Substitutions in a minibinder designed against a YlbF family regulator

The target is a YlbF family regulator from Bacteroidota.

Target sequence: MMQLQETVQHLNRIVDNIAQINAQTDGMTYEDFRKNETVKETVYEYLQEIGQAARELSENQKLPAEINLEPLVAFRNARYNQEAETAHQQVFNVLADLRNVAETIEQSDLYQNNLS

Starting binder sequence: LSEEYRALSQAEILQTAIAAIIDAQFQALFDAGANEEDALEWIKREFPDEKMRKLFRSQLKKFLAEEAKKRNQ

Predicted starting complex, target first:
């Protein structure tokens, strides 16, 4: 069973890693992303961190219904494979939806009430 | 249309990206000589949650069916 402080720490871990992805990919087209091995590898590493935080929360805490992070657990397996073009395309396609996830967490009562 | 589609599909869009990532892992396993039992053990090792295991066992079945279909073409 996870303490409230640890729960908020893992939520913040998700939000911060999404913010890092946004910083790395800001202004990129898919063609820019596809050609940049360093950015792709870094984004996959951030996805893995997001997935690990989601796993910790899923295993150790019951979250309010408005925060459903279970789908993110699979990002633990977002291992960079240079030849996995379909995965790169789909990762790039979901970046806007990851921003929405971060906003949902940030606006939640759980997160807001425990920012300090 | 696009607003309704977006609202309905947020979880589905995430799931599409996740599916593509996991299919890439399945492909890498089989390219390295794994069999179906090996892929099932990989799912068990990588996903402690039974809901996720069920999802990816189903996805593995679909992956293998599609691979078999390609071999018959």
């Amino acid at each position: 069973m996870m303490q409230l402080q640890e729960t908020v720490q893992h939520l913040n871990r998700i939000v911060d890693n999404i913010a890092q992805i946004n910083a790395q990919t800001d202004g990129m087209t898919y063609e820019d992303f596809r050609k940049n091995e360093t950015v792709k590898e870094t984004v996959y590493e951030y996805l893995q961190e997001i997935g690990q935080a989601a796993r910790e929360l899923s295993e150790n805490q019951k979250l309010p219904a408005e925060i459903n992070l279970e789908p993110l657990v699979a990002f633990r397996n977002a291992r960079y494979n240079q030849e996995a073009e379909t995965a790169h395309q789909q990762v790039f396609n979901v970046l806007a939806d990851l921003r929405n996830v971060a906003e949902t967490i940030e606006q939640s009562d759980l997160y807001q009430n425990n920012l300090s | 249309l696009s607003e309704e589609y977006r609202a309905l599909s947020q979880a589905e869009i995430l799931q599409t990206a996740i599916a593509a990532i996991i299919d890439a892992q399945f492909q890498a396993l089989f390219d390295a000589g794994a069999n179906e039992e090996d892929a099932l053990e990989w799912i068990k090792r990588e996903f402690p949650d039974e809901k996720m295991r069920k999802l990816f066992r189903s996805q593995l079945k679909k992956f293998l069916a599609e691979e078999a279909k390609k071999r018959n073409q």

All structures and binding outcomes described here come from computation, and none has been measured.

The first mutant is I21E. Ile21, on the binder's second helix, rests against the target's Phe75, Ala78 and Val91. The substitution is strongly disfavored by the calculation, so the starting design is kept. No reliable bound structure emerges, but a likely reason is the cost of taking a carboxylate out of water and placing it among nonpolar side chains.

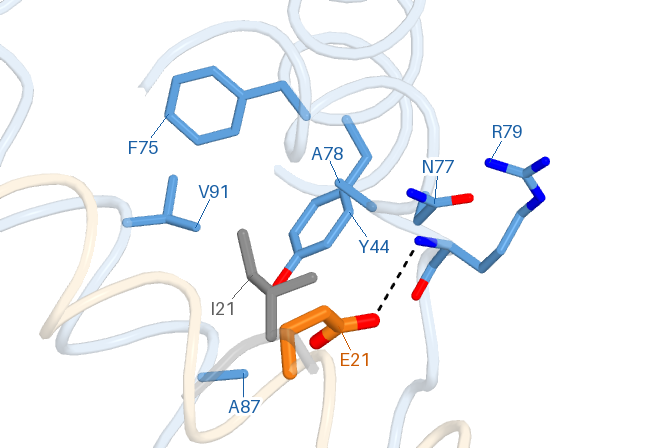
I21E, with the old side chain in gray, the new one in orange, and target residues including Phe75, Ala78 and Val91 in blue. Here and below, any dashes link polar atoms that lie close in one sampled model; the text follows the consensus of the predictions, so the two can differ.

I21L replaces the same isoleucine, beside target Phe75, Ala78 and Val91, with its isomer. This mutant is a poorer predicted binder than the start, and its placement is also uncertain. Leucine is similarly hydrophobic but branches one carbon farther from the backbone, which suggests that shape matters here.

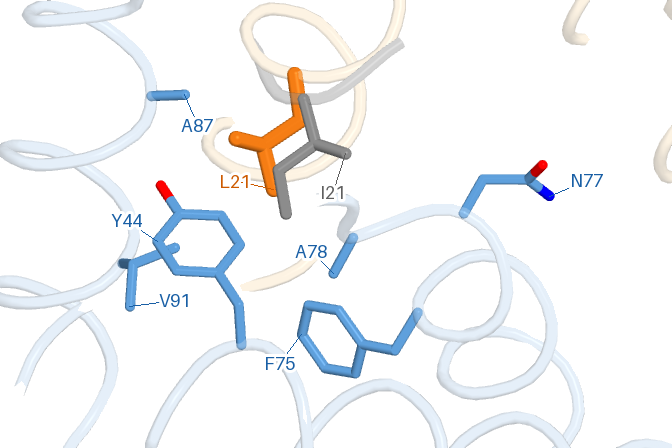
I21L laid onto the earlier design's pose, with target Phe75, Ala78 and Val91.

L14I + I21M + F56I changes Ile21 together with Leu14, which touches target Leu72 and Phe75, and Phe56, which reaches target Ala74 from helix 4. Predicted affinity falls relative to the start. The model cannot settle on a complex. Altered packing is a plausible cause, though no one substitution can be blamed.

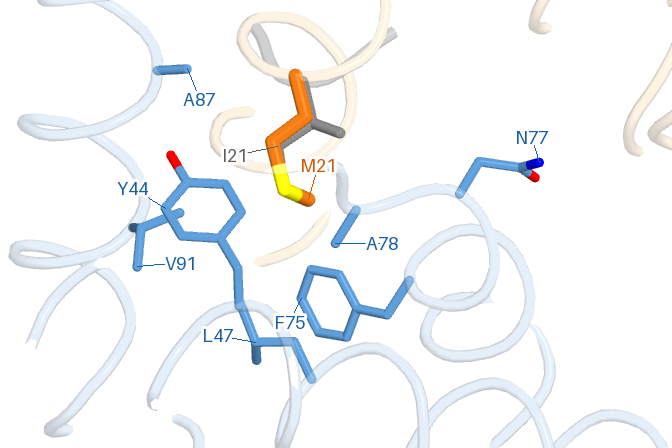
I21M with target Tyr44, Phe75, Ala78 and Val91.

A17I enlarges a helix 2 alanine that lies against the target's Gln90 and Val94. The change is computed to be unfavorable, and the start remains the best design so far. There is no dependable structure to inspect, but a branched side chain may be too bulky where a methyl group lets the helices approach closely.

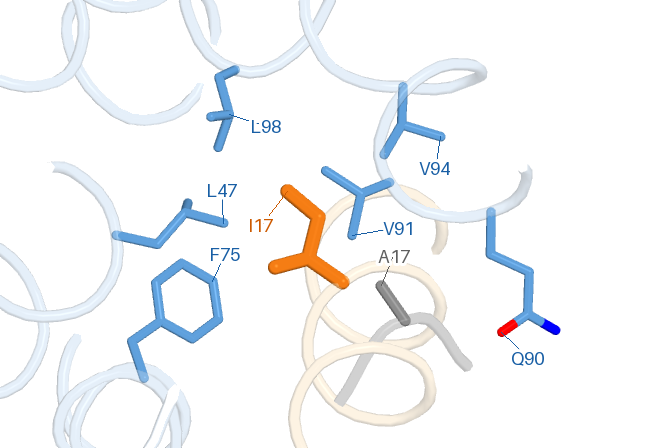
A17I with target Phe75, Gln90, Val91 and Val94.

I13R alters another helix 2 residue, whose side chain contacts target Val94 and Asp97. Predicted affinity rises sharply, making this the best design so far. Arg13 gives up Val94 but stays against Asp97 and forms a salt bridge with it. A positive charge probably suits this acidic neighbor better than a hydrocarbon does. Elsewhere, binder Tyr5, Gln10 and Ala11 gain contacts with target Asn93, Asp97 and Pro71, respectively, while binder Ile18, Trp42 and Phe47 lose theirs with Pro71, Asn77 and Ala74. Arg13 is carried forward.

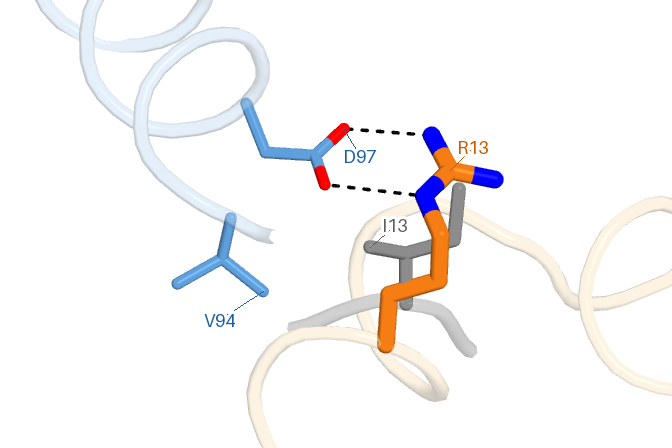
I13R with target Val94 and Asp97.

Next comes A17F + I21T + E46S. In the Arg13 design, Ala17 meets target Phe75, Gln90 and Val94, and Ile21 meets target Tyr44, Phe75, Ala78 and Val91. Glu46, on helix 3, has a backbone hydrogen bond with target Asn77 and a salt bridge with Arg79. The combination is predicted to be highly deleterious, and it yields no trustworthy binding geometry. Crowding at 17, reduced nonpolar surface at 21 and loss of charge at 46 could each contribute.

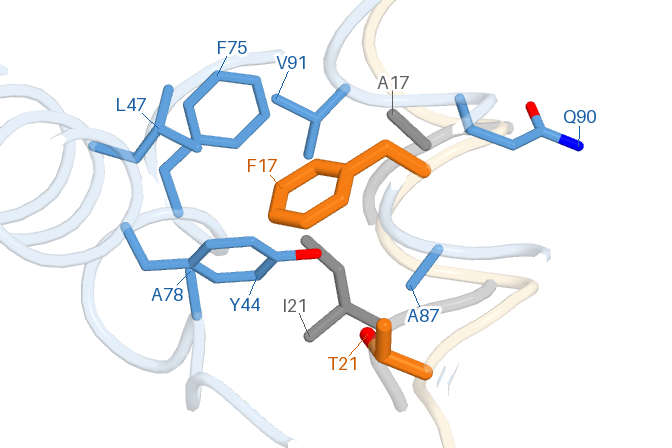
A17F and I21T with target Tyr44, Phe75, Gln90 and Val91.

A17G + I22L + F47Q removes the methyl group facing target Phe75, Gln90 and Val94. It also replaces Ile22, which grazes target Asn77, and the binder's loop residue Phe47, which leans on that asparagine. The result is a poorer predicted binder than the Arg13 design. Gly17 only brushes Gln90 and Val94, Leu22 has no lasting contact, and Gln47 hydrogen bonds to Asn77. Glycine may cost both packing and helix stability, but its effect is not isolated.

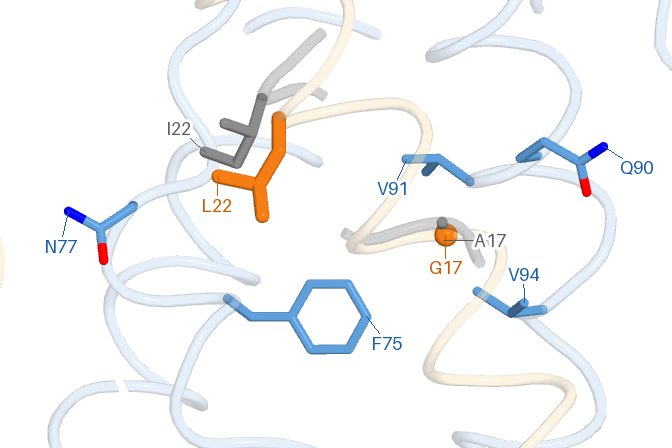
A17G and I22L with target Phe75, Asn77, Gln90 and Val94.

F56L exchanges the ring lying against target Ala74 for a smaller aliphatic group. It is predicted to be neutral and is not kept. Leu56 makes no persistent contact with the target, while binder Leu1 settles against target Asn93. The ring's contact with Ala74 seems to contribute little.

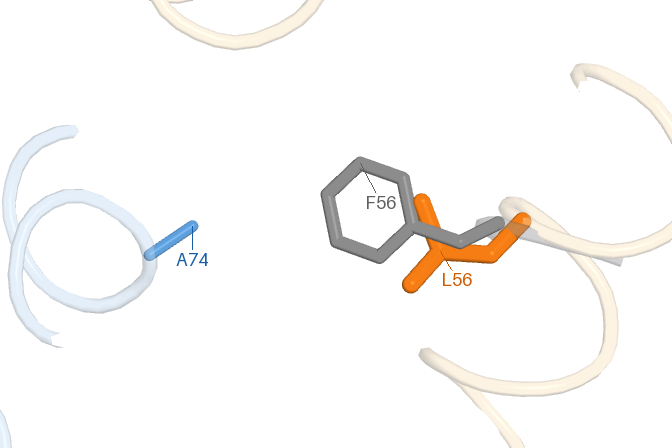
F56L with target Ala74.

L1M changes the binder's N-terminal residue, which just reaches target Asn93. Predicted affinity is essentially unchanged, so Leu1 stays. Met1 lies more fully against Asn93, and binder Leu14 picks up target Asp97. These added contacts bring no evident benefit, perhaps in part because chain ends tend to be mobile.

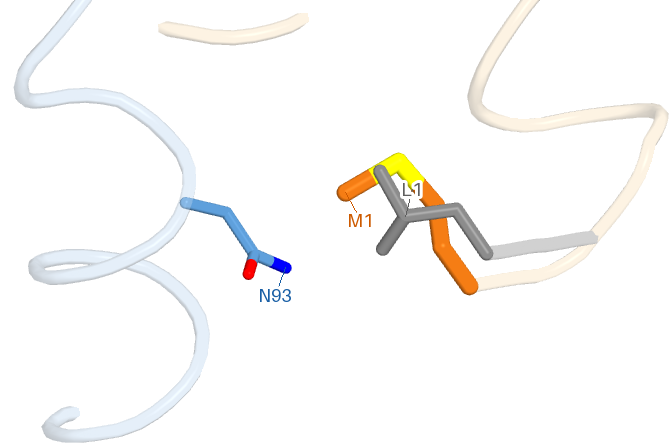
L1M with target Asn93.

L14Q + A17F + A20S runs along one face of helix 2. Leu14 sits among the target's Pro71, Leu72, Phe75, Val94 and Leu98. Ala17 faces target Phe75, Gln90 and Val94, and Ala20 faces Thr86, Ala87 and Gln90. Compared with the Arg13 design, the mutant is heavily disfavored by the calculation. Gln14 retains only glancing contacts, Phe17 reaches additionally to target Leu47 and Val91, and Ser20 hydrogen bonds to Gln90. The binder shifts, and its Ile21 loses target Tyr44 and Val91. A polar amide in a hydrophobic patch and a ring that displaces the helix are both plausible causes.

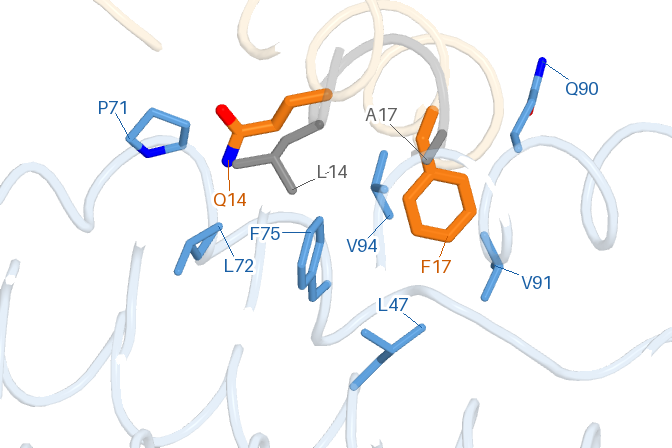
A17F and L14Q with target Pro71, Leu72, Phe75 and Val94.

L14F + A34G + P48E again changes the leucine in that hydrophobic patch, along with two loop residues. Ala34 has no regular partner on the target, and Pro48 skims target Arg55 and Arg76. This mutant is a better predicted binder and becomes the best design so far. Phe14 keeps the leucine's partners and adds target Asp97 and Val101. Glu48 forms a salt bridge with Arg55, Gly34 stays out of the interface, and binder Gln10 gains a hydrogen bond to the Asp97 backbone. Fuller packing, the new charge pair or both may explain the gain. All three substitutions are carried forward with Arg13.

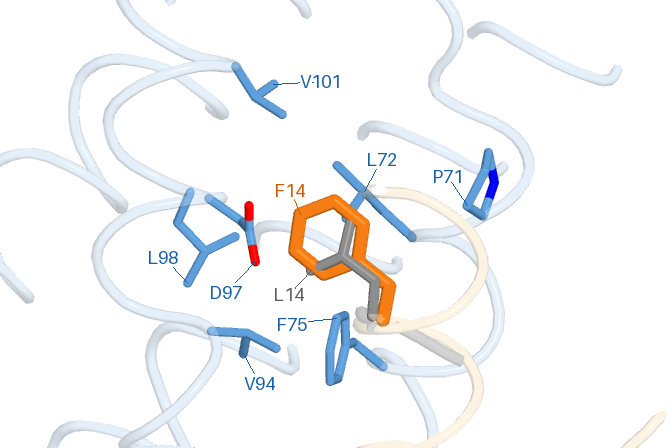
L14F with target Leu72, Phe75, Val94, Leu98 and Val101.

In I21Y + E48Y + M52I, the outgoing residues are Ile21, against target Tyr44, Phe75, Ala78 and Val91; Glu48, paired with target Arg55; and Met52 of helix 4, on target Val73 and Ala74. Predicted affinity falls steeply. Tyr21 hydrogen bonds to Tyr44 but loses Phe75 and Val91. Tyr48 trades the salt bridge for hydrogen bonds to target Arg55 and Glu59, and Ile52 only grazes target Glu70. Binder Glu46 also loses its salt bridge, and binder Asp49 comes near the like-charged Glu70. The new hydrogen bonds apparently cannot repay the lost packing and charge pairing.

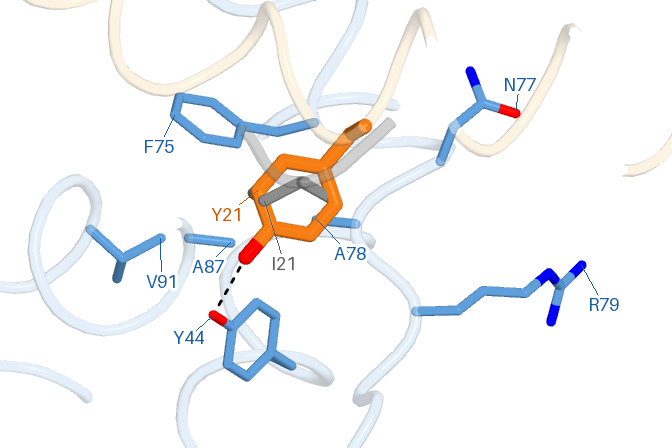
I21Y with target Tyr44, Phe75, Ala78 and Ala87.

F14W + Q25M + E46D replaces Phe14 in the patch around target Phe75 and Val94, Gln25 in faint contact with target Arg79 and Asn81, and Glu46 with its bonds to target Asn77 and Arg79. The set is computed to be very unfavorable relative to the best design so far. Trp14 keeps the same partners and Met25 rests on Asn77, but Asp46 scarcely reaches target Arg76 and Arg79. Aspartate may be too short to preserve the glutamate's bonds. The larger ring could also disturb its neighbors, since binder Gln10 loses its hydrogen bond and Ala11 leaves target Pro71.

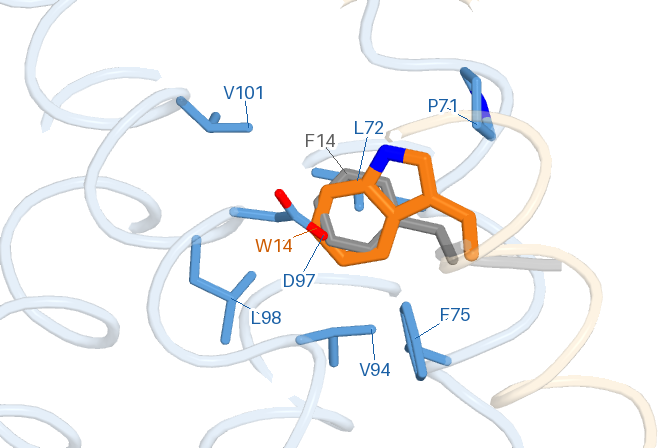
F14W with target Pro71, Phe75, Val94 and Asp97.

A24H puts histidine in place of a helix 2 alanine that lightly touches target Asn81 and Ala84. The substitution is predicted to be deleterious. His24 makes fuller contact with Ala84, but binder Ile21 loses target Val91 and binder Met52 loses target Val73. Added bulk at this edge may loosen the packing elsewhere.

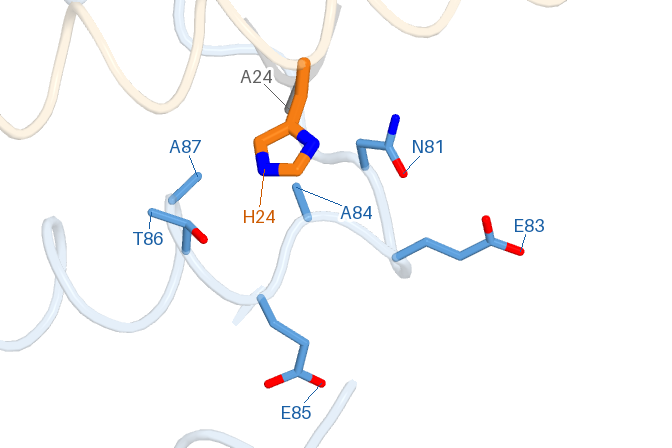
A24H with target Asn81, Ala84 and Thr86.

I21W introduces an indole where isoleucine meets target Tyr44, Phe75, Ala78 and Val91. The mutant is a much poorer predicted binder than the best design so far. Trp21 lies against target Asn77, Ala78 and Ala87 and hydrogen bonds to the Arg79 backbone, leaving Tyr44, Phe75 and Val91 behind. The ring seems unable to fit the space that isoleucine fills.

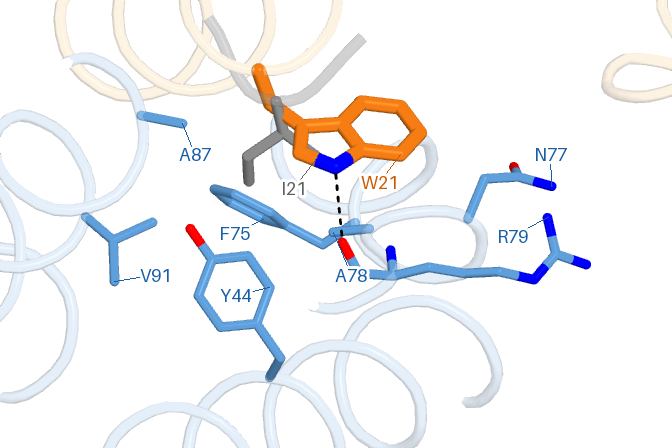
I21W with target Asn77, Ala78, Arg79 and Ala87.

I22E places a charge on the neighboring binder residue, which has only a marginal contact with target Asn77. It is disfavored by the calculation. Glu22 touches Asn77 just as lightly, so the contacts do not explain the result.

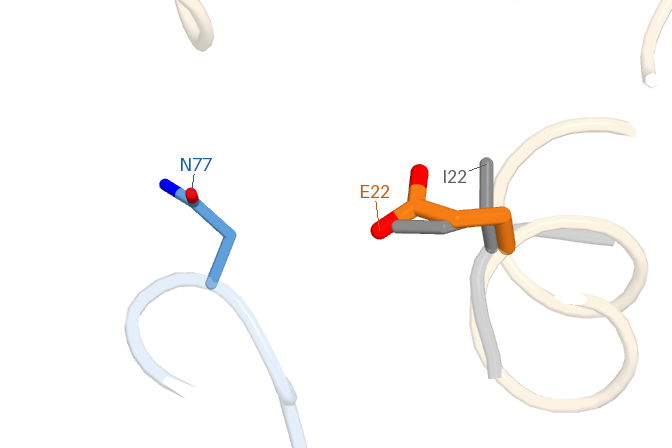
I22E with target Asn77.

The best design overall carries I13R + L14F + A34G + P48E. It is a far better predicted binder than the start, and its interface is modelled with confidence.

Final binder sequence: LSEEYRALSQAERFQTAIAAIIDAQFQALFDAGGNEEDALEWIKREFEDEKMRKLFRSQLKKFLAEEAKKRNQ

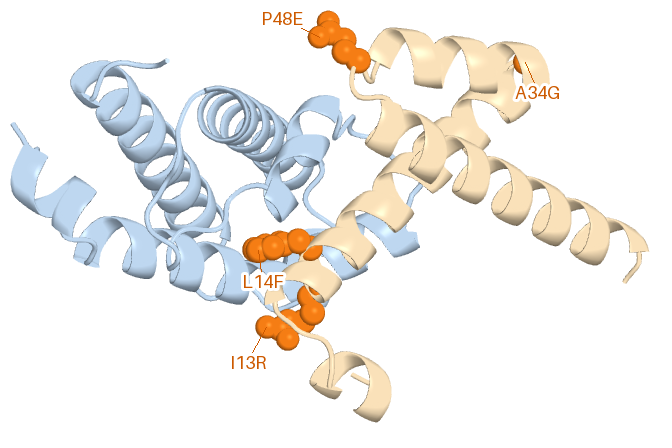
The whole final complex, with the target in pale blue, the binder in pale orange, and side chains that differ from the start as orange spheres.

The predictions favor a binder whose second helix lays a closely fitted nonpolar face on the target surface around Phe75, Val91 and Val94. Binder position 21 prefers isoleucine: glutamate, tryptophan and even leucine each lower predicted affinity on their own. Position 17 does best with alanine. Phenylalanine suits position 14 and alanine suits position 20, although both positions are varied only in combinations.

Around this core, the predictions favor complementary charges. The clearest case is binder Arg13 with target Asp97. Binder Glu48 with target Arg55, and binder Glu46 with target Asn77 and Arg79, also appear useful, on the less direct evidence of combined substitutions. Binder positions 1 and 56 tolerate the hydrophobic replacements tried.

The calculations argue against extra bulk at binder positions 17, 21 and 24, against glutamate at 21 or 22, and, more tentatively, against glycine at 17, a polar residue at 14 or a shorter side chain at 46. Mutants that gain a hydrogen bond while giving up core packing are consistently poorer predicted binders.